The target was a bacterial hydrogenase maturation protease: MILIIAYGNSLRRDDGAGLVLAEVLERVWKDRRLEVHLESVHQLTPELAETIAGEQVSAVVFVDTRVVDPGVDNLKVQTRPLPPPENPSASMGHHVSPEVLMAYARYLYHKTPPAWLVTAPGVDFDHGEGLSQVALHALSGVPDFLRSLPCDWPLGPSRE

The starting binder was a nanobody, numbered sequentially rather than by an antibody scheme: QVQLVESGGGSVQAGGSLRLSCAASGSISIIEAMGWFRQAPGKEREGVAALDIATGETYYANSVKGRFTVSLDNAKNTVYLQMNSLKPEDTALYYCAAGLSVRNLSKEIVVWVYWGQGTQVTVSA

A model of the two together, with the target as the first chain:
């Protein structure tokens, strides 16, 4: 099973782009007959580490917005692998990040599923609903984004 | 998996008519919107017409209102674009697209994730 964890604030325009991207990914992967579960939250919380450690979880895909300057930056959906989990004790008191959650899953639950971060570009973070044209255009590229990766990603050998 | 195949493009004199067809196949039950887009040489791709599959509501670009009509044949899983009173500025590569509707708080956002290969429409003066 692919676990998608999407986070962001839809009341801040493009800060909700990751939530929309995750629903698109979920539907496209289900159309490919993959087993998928989507967790959509306003912000990451420590209890998600137990979900990550579930017996059925074969890969974790975190989905967020990336702040970009459209004049100079890449305006496409991007992904990167998350590094191997680190010791969580040094960073636990301030902020819950994907890396911190993967460290919790390793040290508290003895599970280290492969993990990736996927980001949509965002240019508008004012208060309000709706996505910018930059974000919407990038989201229409999900089939091309998936085609650029190994056909079994995120479950396959791209775990390096 | 969703596949879209356009047909019906061609050459026509100004004032003429064409009907484009887009046949959808595969896992079409996931599709919530169908639309037509076009791209003229040297220009950005633009939306032309769209149809909400559940409600039948239609939407048009201002440049084509009253001249173009989008419709759906559910039995054939085919969307049509009837183009009347064609102008030289309607010359473009026309694309069919299929979209997913995603709720973003109080708004429904259509994300156009499936695209056809396009069909050429050429309107001579």
């Amino acid at each position: 099973m692919i676990l998608i964890i999407a986070y962001g604030n839809s009341l801040r325009r493009d800060d909700g782009a990751g939530l929309v991207l995750a629903e698109v990914l979920e539907r496209v992967w289900k159309d490919r007959r993959l087993e998928v579960h989507l967790e959509s939250v306003h912000q990451l919380t420590p209890e998600l580490a137990e979900t990550i450690a579930g017996e059925q979880v074969s890969a974790v895909v975190f989905v967020d917005t990336r702040v970009v300057d459209p004049g100079v930056d890449n305006l496409k959906v991007q992904t990167r692998p998350l590094p191997p989990p680190e010791n969580p004790s040094a960073s636990m008191g301030h902020h819950v990040s994907p890396e911190v959650l993967m460290a919790y899953a390793r040290y508290l639950y003895h599970k280290t599923p492969p993990a990736w971060l996927v980001t949509a570009p965002g240019v508008d973070f004012d208060h309000g609903e709706g996505l910018s044209q930059v974000a919407l255009h990038a989201l229409s590229g999900v089939p091309d984004f998936l085609r650029s990766l190994p056909c079994d990603w995120p479950l396959g050998p791209s775990r390096e | 998996q969703v596949q879209l195949v356009e047909s019906g493009g061609g050459s026509v004199q100004a004032g003429g008519s064409l009907r484009l067809s887009c046949a959808a196949s595969g896992s079409i039950s996931i599709i919530e919107a169908m639309g037509w887009f076009r791209q003229a040489p040297g220009k950005e791709r633009e939306g032309v017409a769209a149809l909400d599959i559940a409600t039948g509501e239609t939407y048009y670009a201002n440049s084509v209102k009253g001249r173009f009509t989008v419709s759906l044949d559910n039995a054939k899983n085919t969307v049509y674009l009837q183009m009347n009173s064609l102008k030289p500025e309607d010359t473009a590569l026309y694309y069919c697209a299929a979209g997913l509707s995603v709720r973003n708080l109080s708004k429904e956002i259509v994300v156009w994730v499936y695209w056809g290969q396009g069909t050429q429409v050429t309107v001579s003066a």

The site centred on a hydrophobic patch on the target's helices (Val20, Val24, Val28, Leu139, Pro143), bordered by Glu23, Arg27 and Asp31 and by loops carrying Ser10, Glu129 and Leu131. The binder's CDR3 covered the patch and reached the loops, while CDR1 met target Arg27 and Asp31. All structures and shifts in binding described here were computed, not measured. Below, changed residues belong to the binder and their contact partners to the target.

The first mutant changed isoleucine 109 to glutamate, valine 113 to aspartate and tyrosine 114 to serine. Ile109 had rested on Leu131 and Val113 on Pro143, while Tyr114 had hydrogen-bonded to Asp31. It was far inferior to the starting design by the score. No reliable pose emerged, plausibly because two carboxylates faced hydrophobic surface, although the changes were not separated.

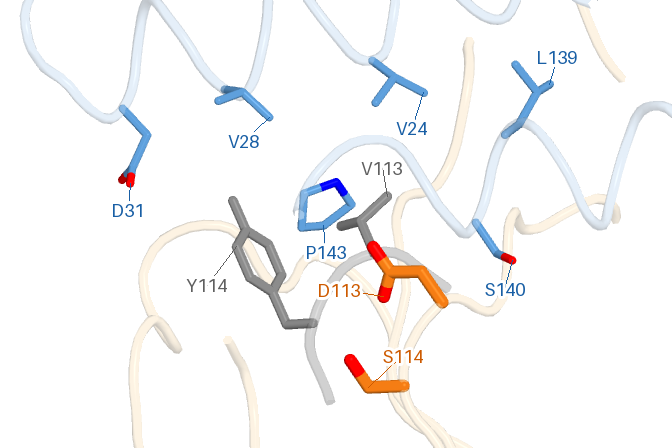
Valine 113 to aspartate and tyrosine 114 to serine, with old side chains gray, new ones orange and target residues, including Asp31 and Pro143, blue. These views use one predicted model apiece and draw its polar contacts as dashes; a bond that most other predictions lack is treated as absent in the text.

Valine 113 to leucine altered the contact with Pro143 alone. This mutant was superior by the score and became the incumbent. Leu113 kept Pro143 and added Val24 and Ser140, suggesting that the longer side chain filled space between the helices.

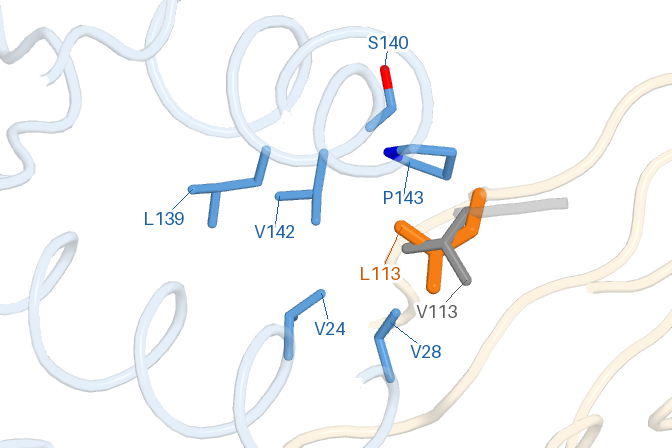
Valine 113 to leucine among target Val24, Ser140 and Pro143.

The next mutant paired valine 102 to leucine with serine 106 to tyrosine. Val102 had touched Val20 and Glu23; Ser106 had hydrogen-bonded to Glu129 through backbone and side chain. The pair proved inferior by the score. Leu102 traded Val20 for Arg27, and Tyr106 left Glu129 for Ser10, Val20, Gly130, Leu131 and the Arg13 backbone. These gains apparently did not repay the losses, which included hydrogen bonds from binder Ser27 and Asn104.

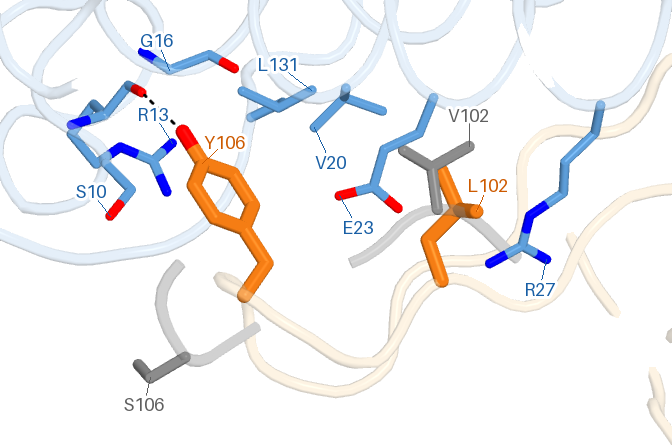
Serine 106 to tyrosine and valine 102 to leucine near target Ser10, Val20 and Glu23, with the old binder overlaid on the new pose.

Valine 102 to leucine, beside Val20 and Glu23, was then combined with tryptophan 112 to serine, where the indole had grazed Ser140. By the score, the result was far inferior. Leu102 retained only Glu23, Ser112 still grazed Ser140, and binder Ser101 lost its backbone bond to Arg27. Leucine may have fitted poorly, or the tryptophan may have supported the loop.

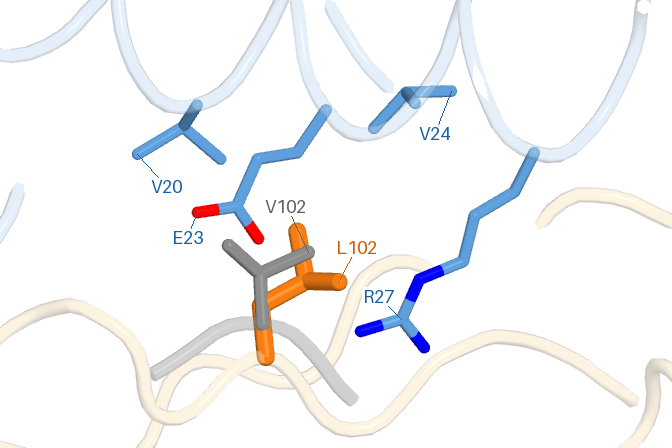
Valine 102 to leucine beside target Val20 and Glu23.

Tryptophan 112 to tyrosine, at that marginal contact with Ser140, left the score about level, and the incumbent stayed. Tyr112 remained equally peripheral, so either aromatic ring seemed adequate.

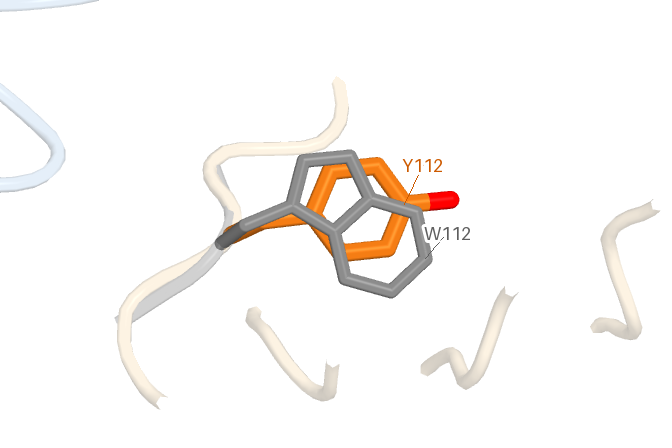
Tryptophan 112 to tyrosine, with no target residue near enough to draw.

Another mutant changed isoleucine 109 to threonine, over Leu131, and leucine 113 to phenylalanine, over Val24, Ser140 and Pro143. It was inferior by the score. Phe113 kept the same partners, whereas Thr109 left Leu131 and only brushed Leu136. Lost hydrophobic packing was a likely cause, though the bulkier ring could have contributed.

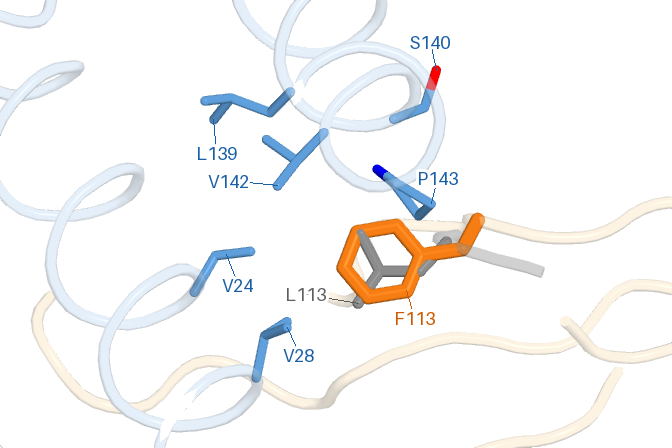
Leucine 113 to phenylalanine among target Val24, Ser140 and Pro143.

Valine 102 to isoleucine came with leucine 105 to glycine. Val102 had lain against Val20 and Glu23, and Leu105 against Ser10, Leu11 and Glu129. The mutant was superior by the score, and both changes were carried forward. Ile102 added Val24 without surrendering Val20, Gly105 made only glancing contacts, and binder Ile109 moved from Leu131 to Val20. Isoleucine, which extends valine while keeping its β-branch, probably suited this helix, but glycine may also have eased the loop's turn.

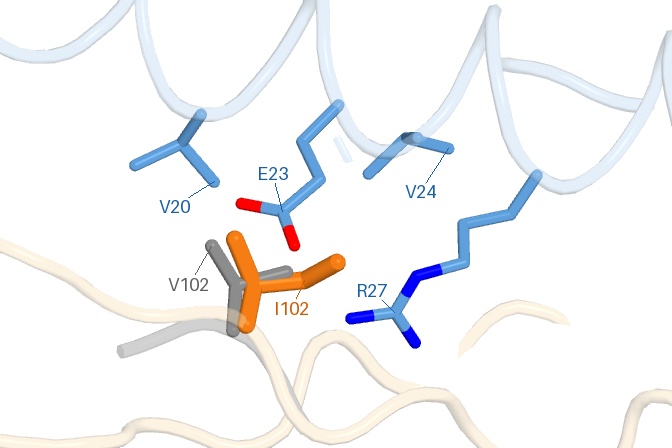
Valine 102 to isoleucine against target Val20, Glu23 and Val24.

Three changes followed together: asparagine 104 to leucine, lysine 107 to isoleucine and tryptophan 112 to tyrosine. Asn104 had contacted Val20, while Lys107 and Trp112 had skimmed Glu129 and Ser140, respectively. The mutant was comparable by the score and was not retained. Leu104 spread across Ser10, Gly16, Leu19, Val20 and Leu131, and Ile107 met Glu129. Binder Ile109 lost Val20, however, perhaps offsetting the added packing.

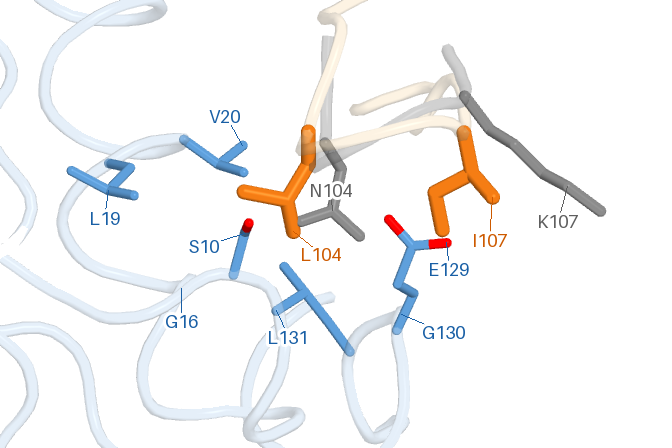
Asparagine 104 to leucine and lysine 107 to isoleucine near target Val20, Glu129 and Leu131.

Isoleucine 30 to asparagine and asparagine 104 to glycine replaced one side chain touching Val28 and Asp31 and another touching Val20. The score placed this mutant as far inferior. The pose shifted, both new residues made only faint contacts, and binder Ile102 lost Glu23 and Val24. Removing a hydrophobic anchor from CDR1, loosening CDR3, or both could have displaced the binder.

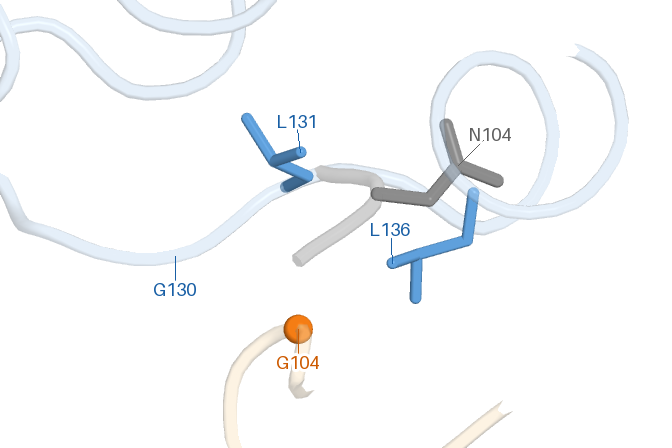
Asparagine 104 to glycine near target Gly130, Leu131 and Leu136, with the old binder overlaid on the new pose.

Serine 27 to asparagine accompanied arginine 103 to tyrosine. Ser27 had lightly contacted Asp31, as Arg103 had Val20 and Glu23. The combination was inferior by the score. Asn27 gained a hydrogen bond to Asp31 and Tyr103 brushed Glu23, so the contacts did not explain the decline. Losing a positive charge near Glu23 was one possibility.

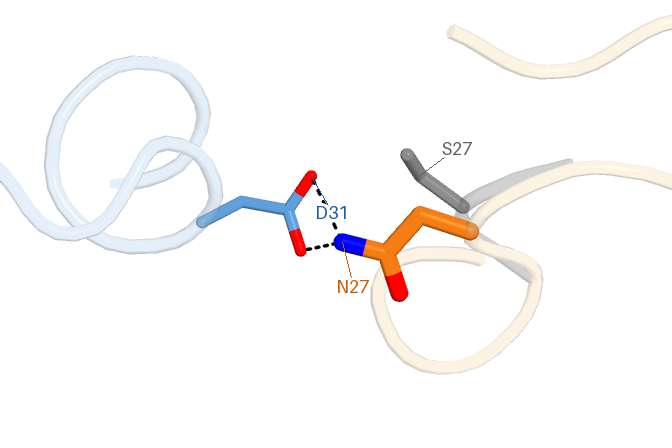
Serine 27 to asparagine beside target Asp31.

Glutamate 57 to alanine changed a CDR2 residue with no persistent target contact. The score was essentially unchanged, and the incumbent stood. Ala57 likewise found no partner, consistent with a position outside the interface.

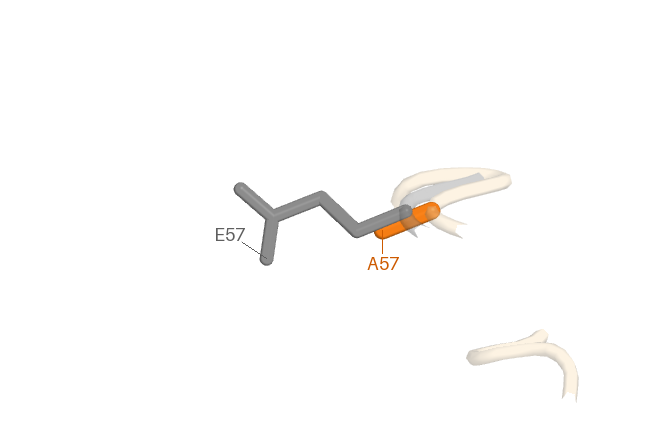
Glutamate 57 to alanine, with no target residue within drawing range.

The next mutant combined isoleucine 30 to leucine, glutamate 32 to aspartate and serine 106 to threonine. Ile30 had touched Val28 and Asp31, Glu32 had formed a salt bridge with Arg27, and Ser106 had hydrogen-bonded to Glu129. Superior by the score, it became the incumbent. Leu30 additionally reached Arg27, Asp32 preserved the bridge, and Thr106 added packing to its Glu129 bonds. Binder Ser29 gained hydrogen bonds to Arg27 and Asp31, while binder Ser101 lost its bond to Arg27. A closer CDR1 fit was plausible, but the credit could not be assigned to one change.

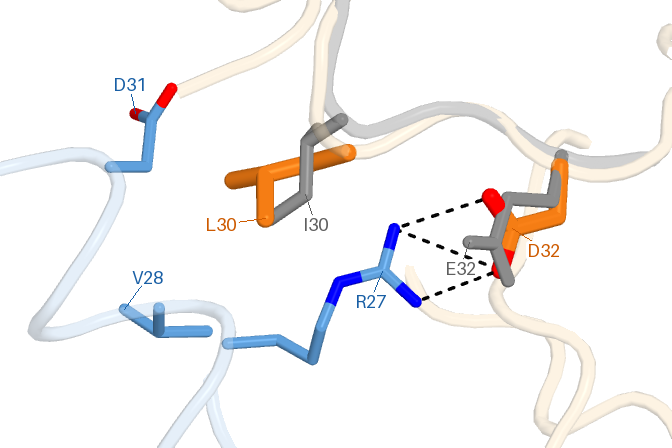
Isoleucine 30 to leucine and glutamate 32 to aspartate beside target Arg27, Val28 and Asp31.

Leucine 30 to glycine was tested with leucine 100 to glutamine. Leu30 had covered Arg27, Val28 and Asp31, and Leu100 had covered Val24 and Arg27. This mutant was far inferior by the score. Gly30 offered only a backbone hydrogen bond to Asp31, and Gln100 kept both neighbours. Stripping nonpolar cover from this helix, and placing an amide against Val24, probably carried the cost.

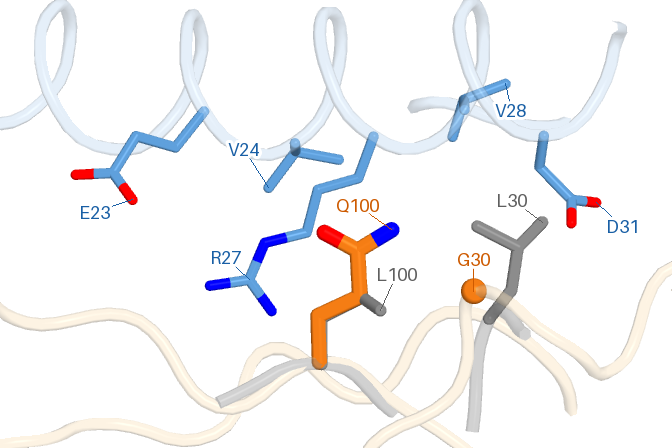
Leucine 100 to glutamine and leucine 30 to glycine along target Val24, Arg27, Val28 and Asp31.

Threonine 106 to serine reversed the earlier change at Glu129. The two designs were about equal by the score, and threonine stayed. Serine lost the packing but kept the hydrogen bonds, implying that the methyl group mattered little and that the earlier gain came mainly from CDR1.

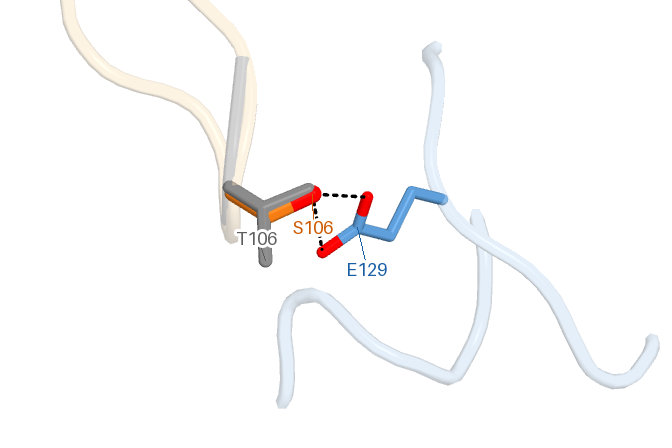
Threonine 106 to serine beside target Glu129.

Asparagine 104 to aspartate put a charge on a residue lying against Val20. It made no clear difference to the score and was not adopted. Asp104 kept Val20, reached Leu131 and hydrogen-bonded to the Gly130 backbone; the cost of desolvating a carboxylate may have cancelled these gains.

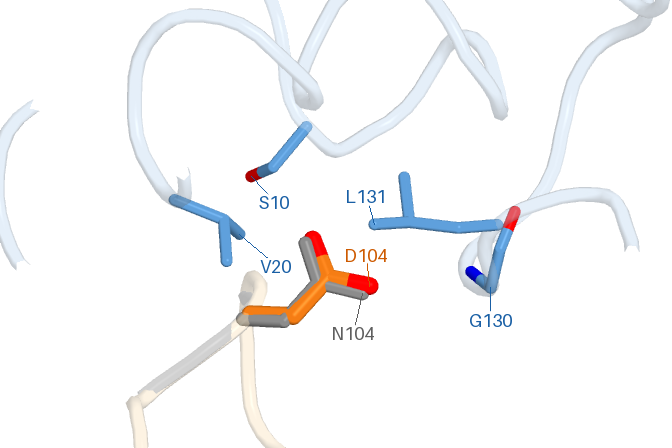
Asparagine 104 to aspartate near target Val20, Gly130 and Leu131.

Leucine 100 to glutamine, over Val24 and Arg27, was also paired with threonine 106 to histidine, at Glu129. By the score, the mutant was inferior to the incumbent. His106 preserved the Glu129 interactions, but Gln100 lost Val24, as did binder Ile102 and Val111. That pattern pointed to glutamine disturbing the hydrophobic cluster, without excluding a cost from histidine.

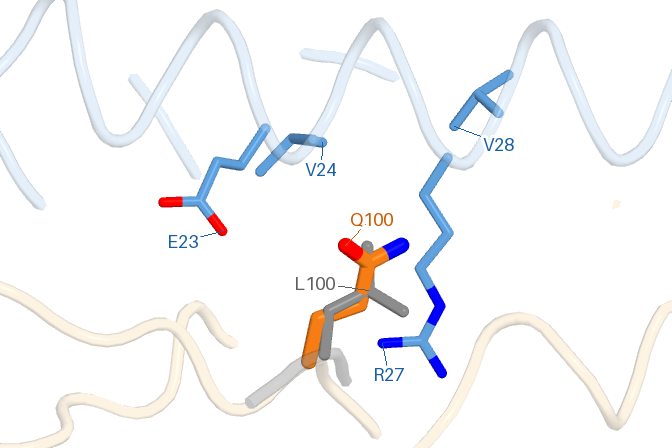
Leucine 100 to glutamine beside target Val24 and Arg27.

The best design overall carried Leu30, Asp32, Ile102, Gly105, Thr106 and Leu113. It was far superior to the start by the score, and its interface was predicted with confidence.

Its sequence was: QVQLVESGGGSVQAGGSLRLSCAASGSISLIDAMGWFRQAPGKEREGVAALDIATGETYYANSVKGRFTVSLDNAKNTVYLQMNSLKPEDTALYYCAAGLSIRNGTKEIVVWLYWGQGTQVTVSA

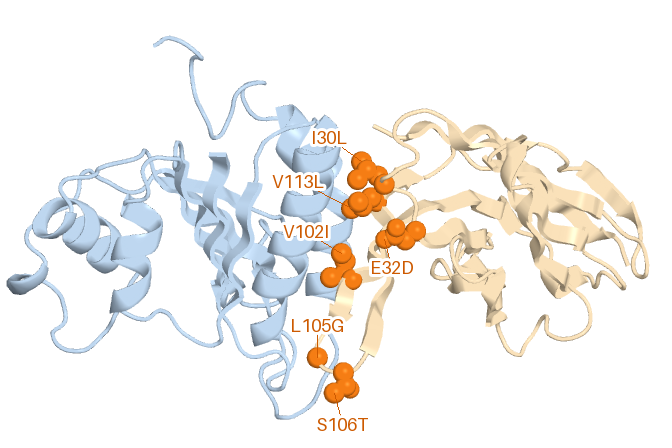
The whole final complex, with the target pale blue, the binder pale orange and side chains differing from the start as orange spheres.

Taken together, the predictions favored aliphatic side chains over the target's helices: binder Leu100, Ile102, Val111 and Leu113 around Val24, Ile109 against Val20 and Leu131, and Leu30 over Val28. Only the gain from Leu113 was isolated. At the edges, they favored an acidic residue at binder position 32 facing Arg27, CDR1 serines bonding to Asp31, and serine or threonine at 106 bonding to Glu129. Binder position 105 needed no side chain alongside Ile102, 112 accepted tryptophan or tyrosine, and extra contacts from 104 brought no evident benefit. Changes to avoid, each seen only in combination, included polar or charged residues at 100, 109 and 113, glycine or asparagine at 30, leucine at 102, glycine at 104 and tyrosine at 106.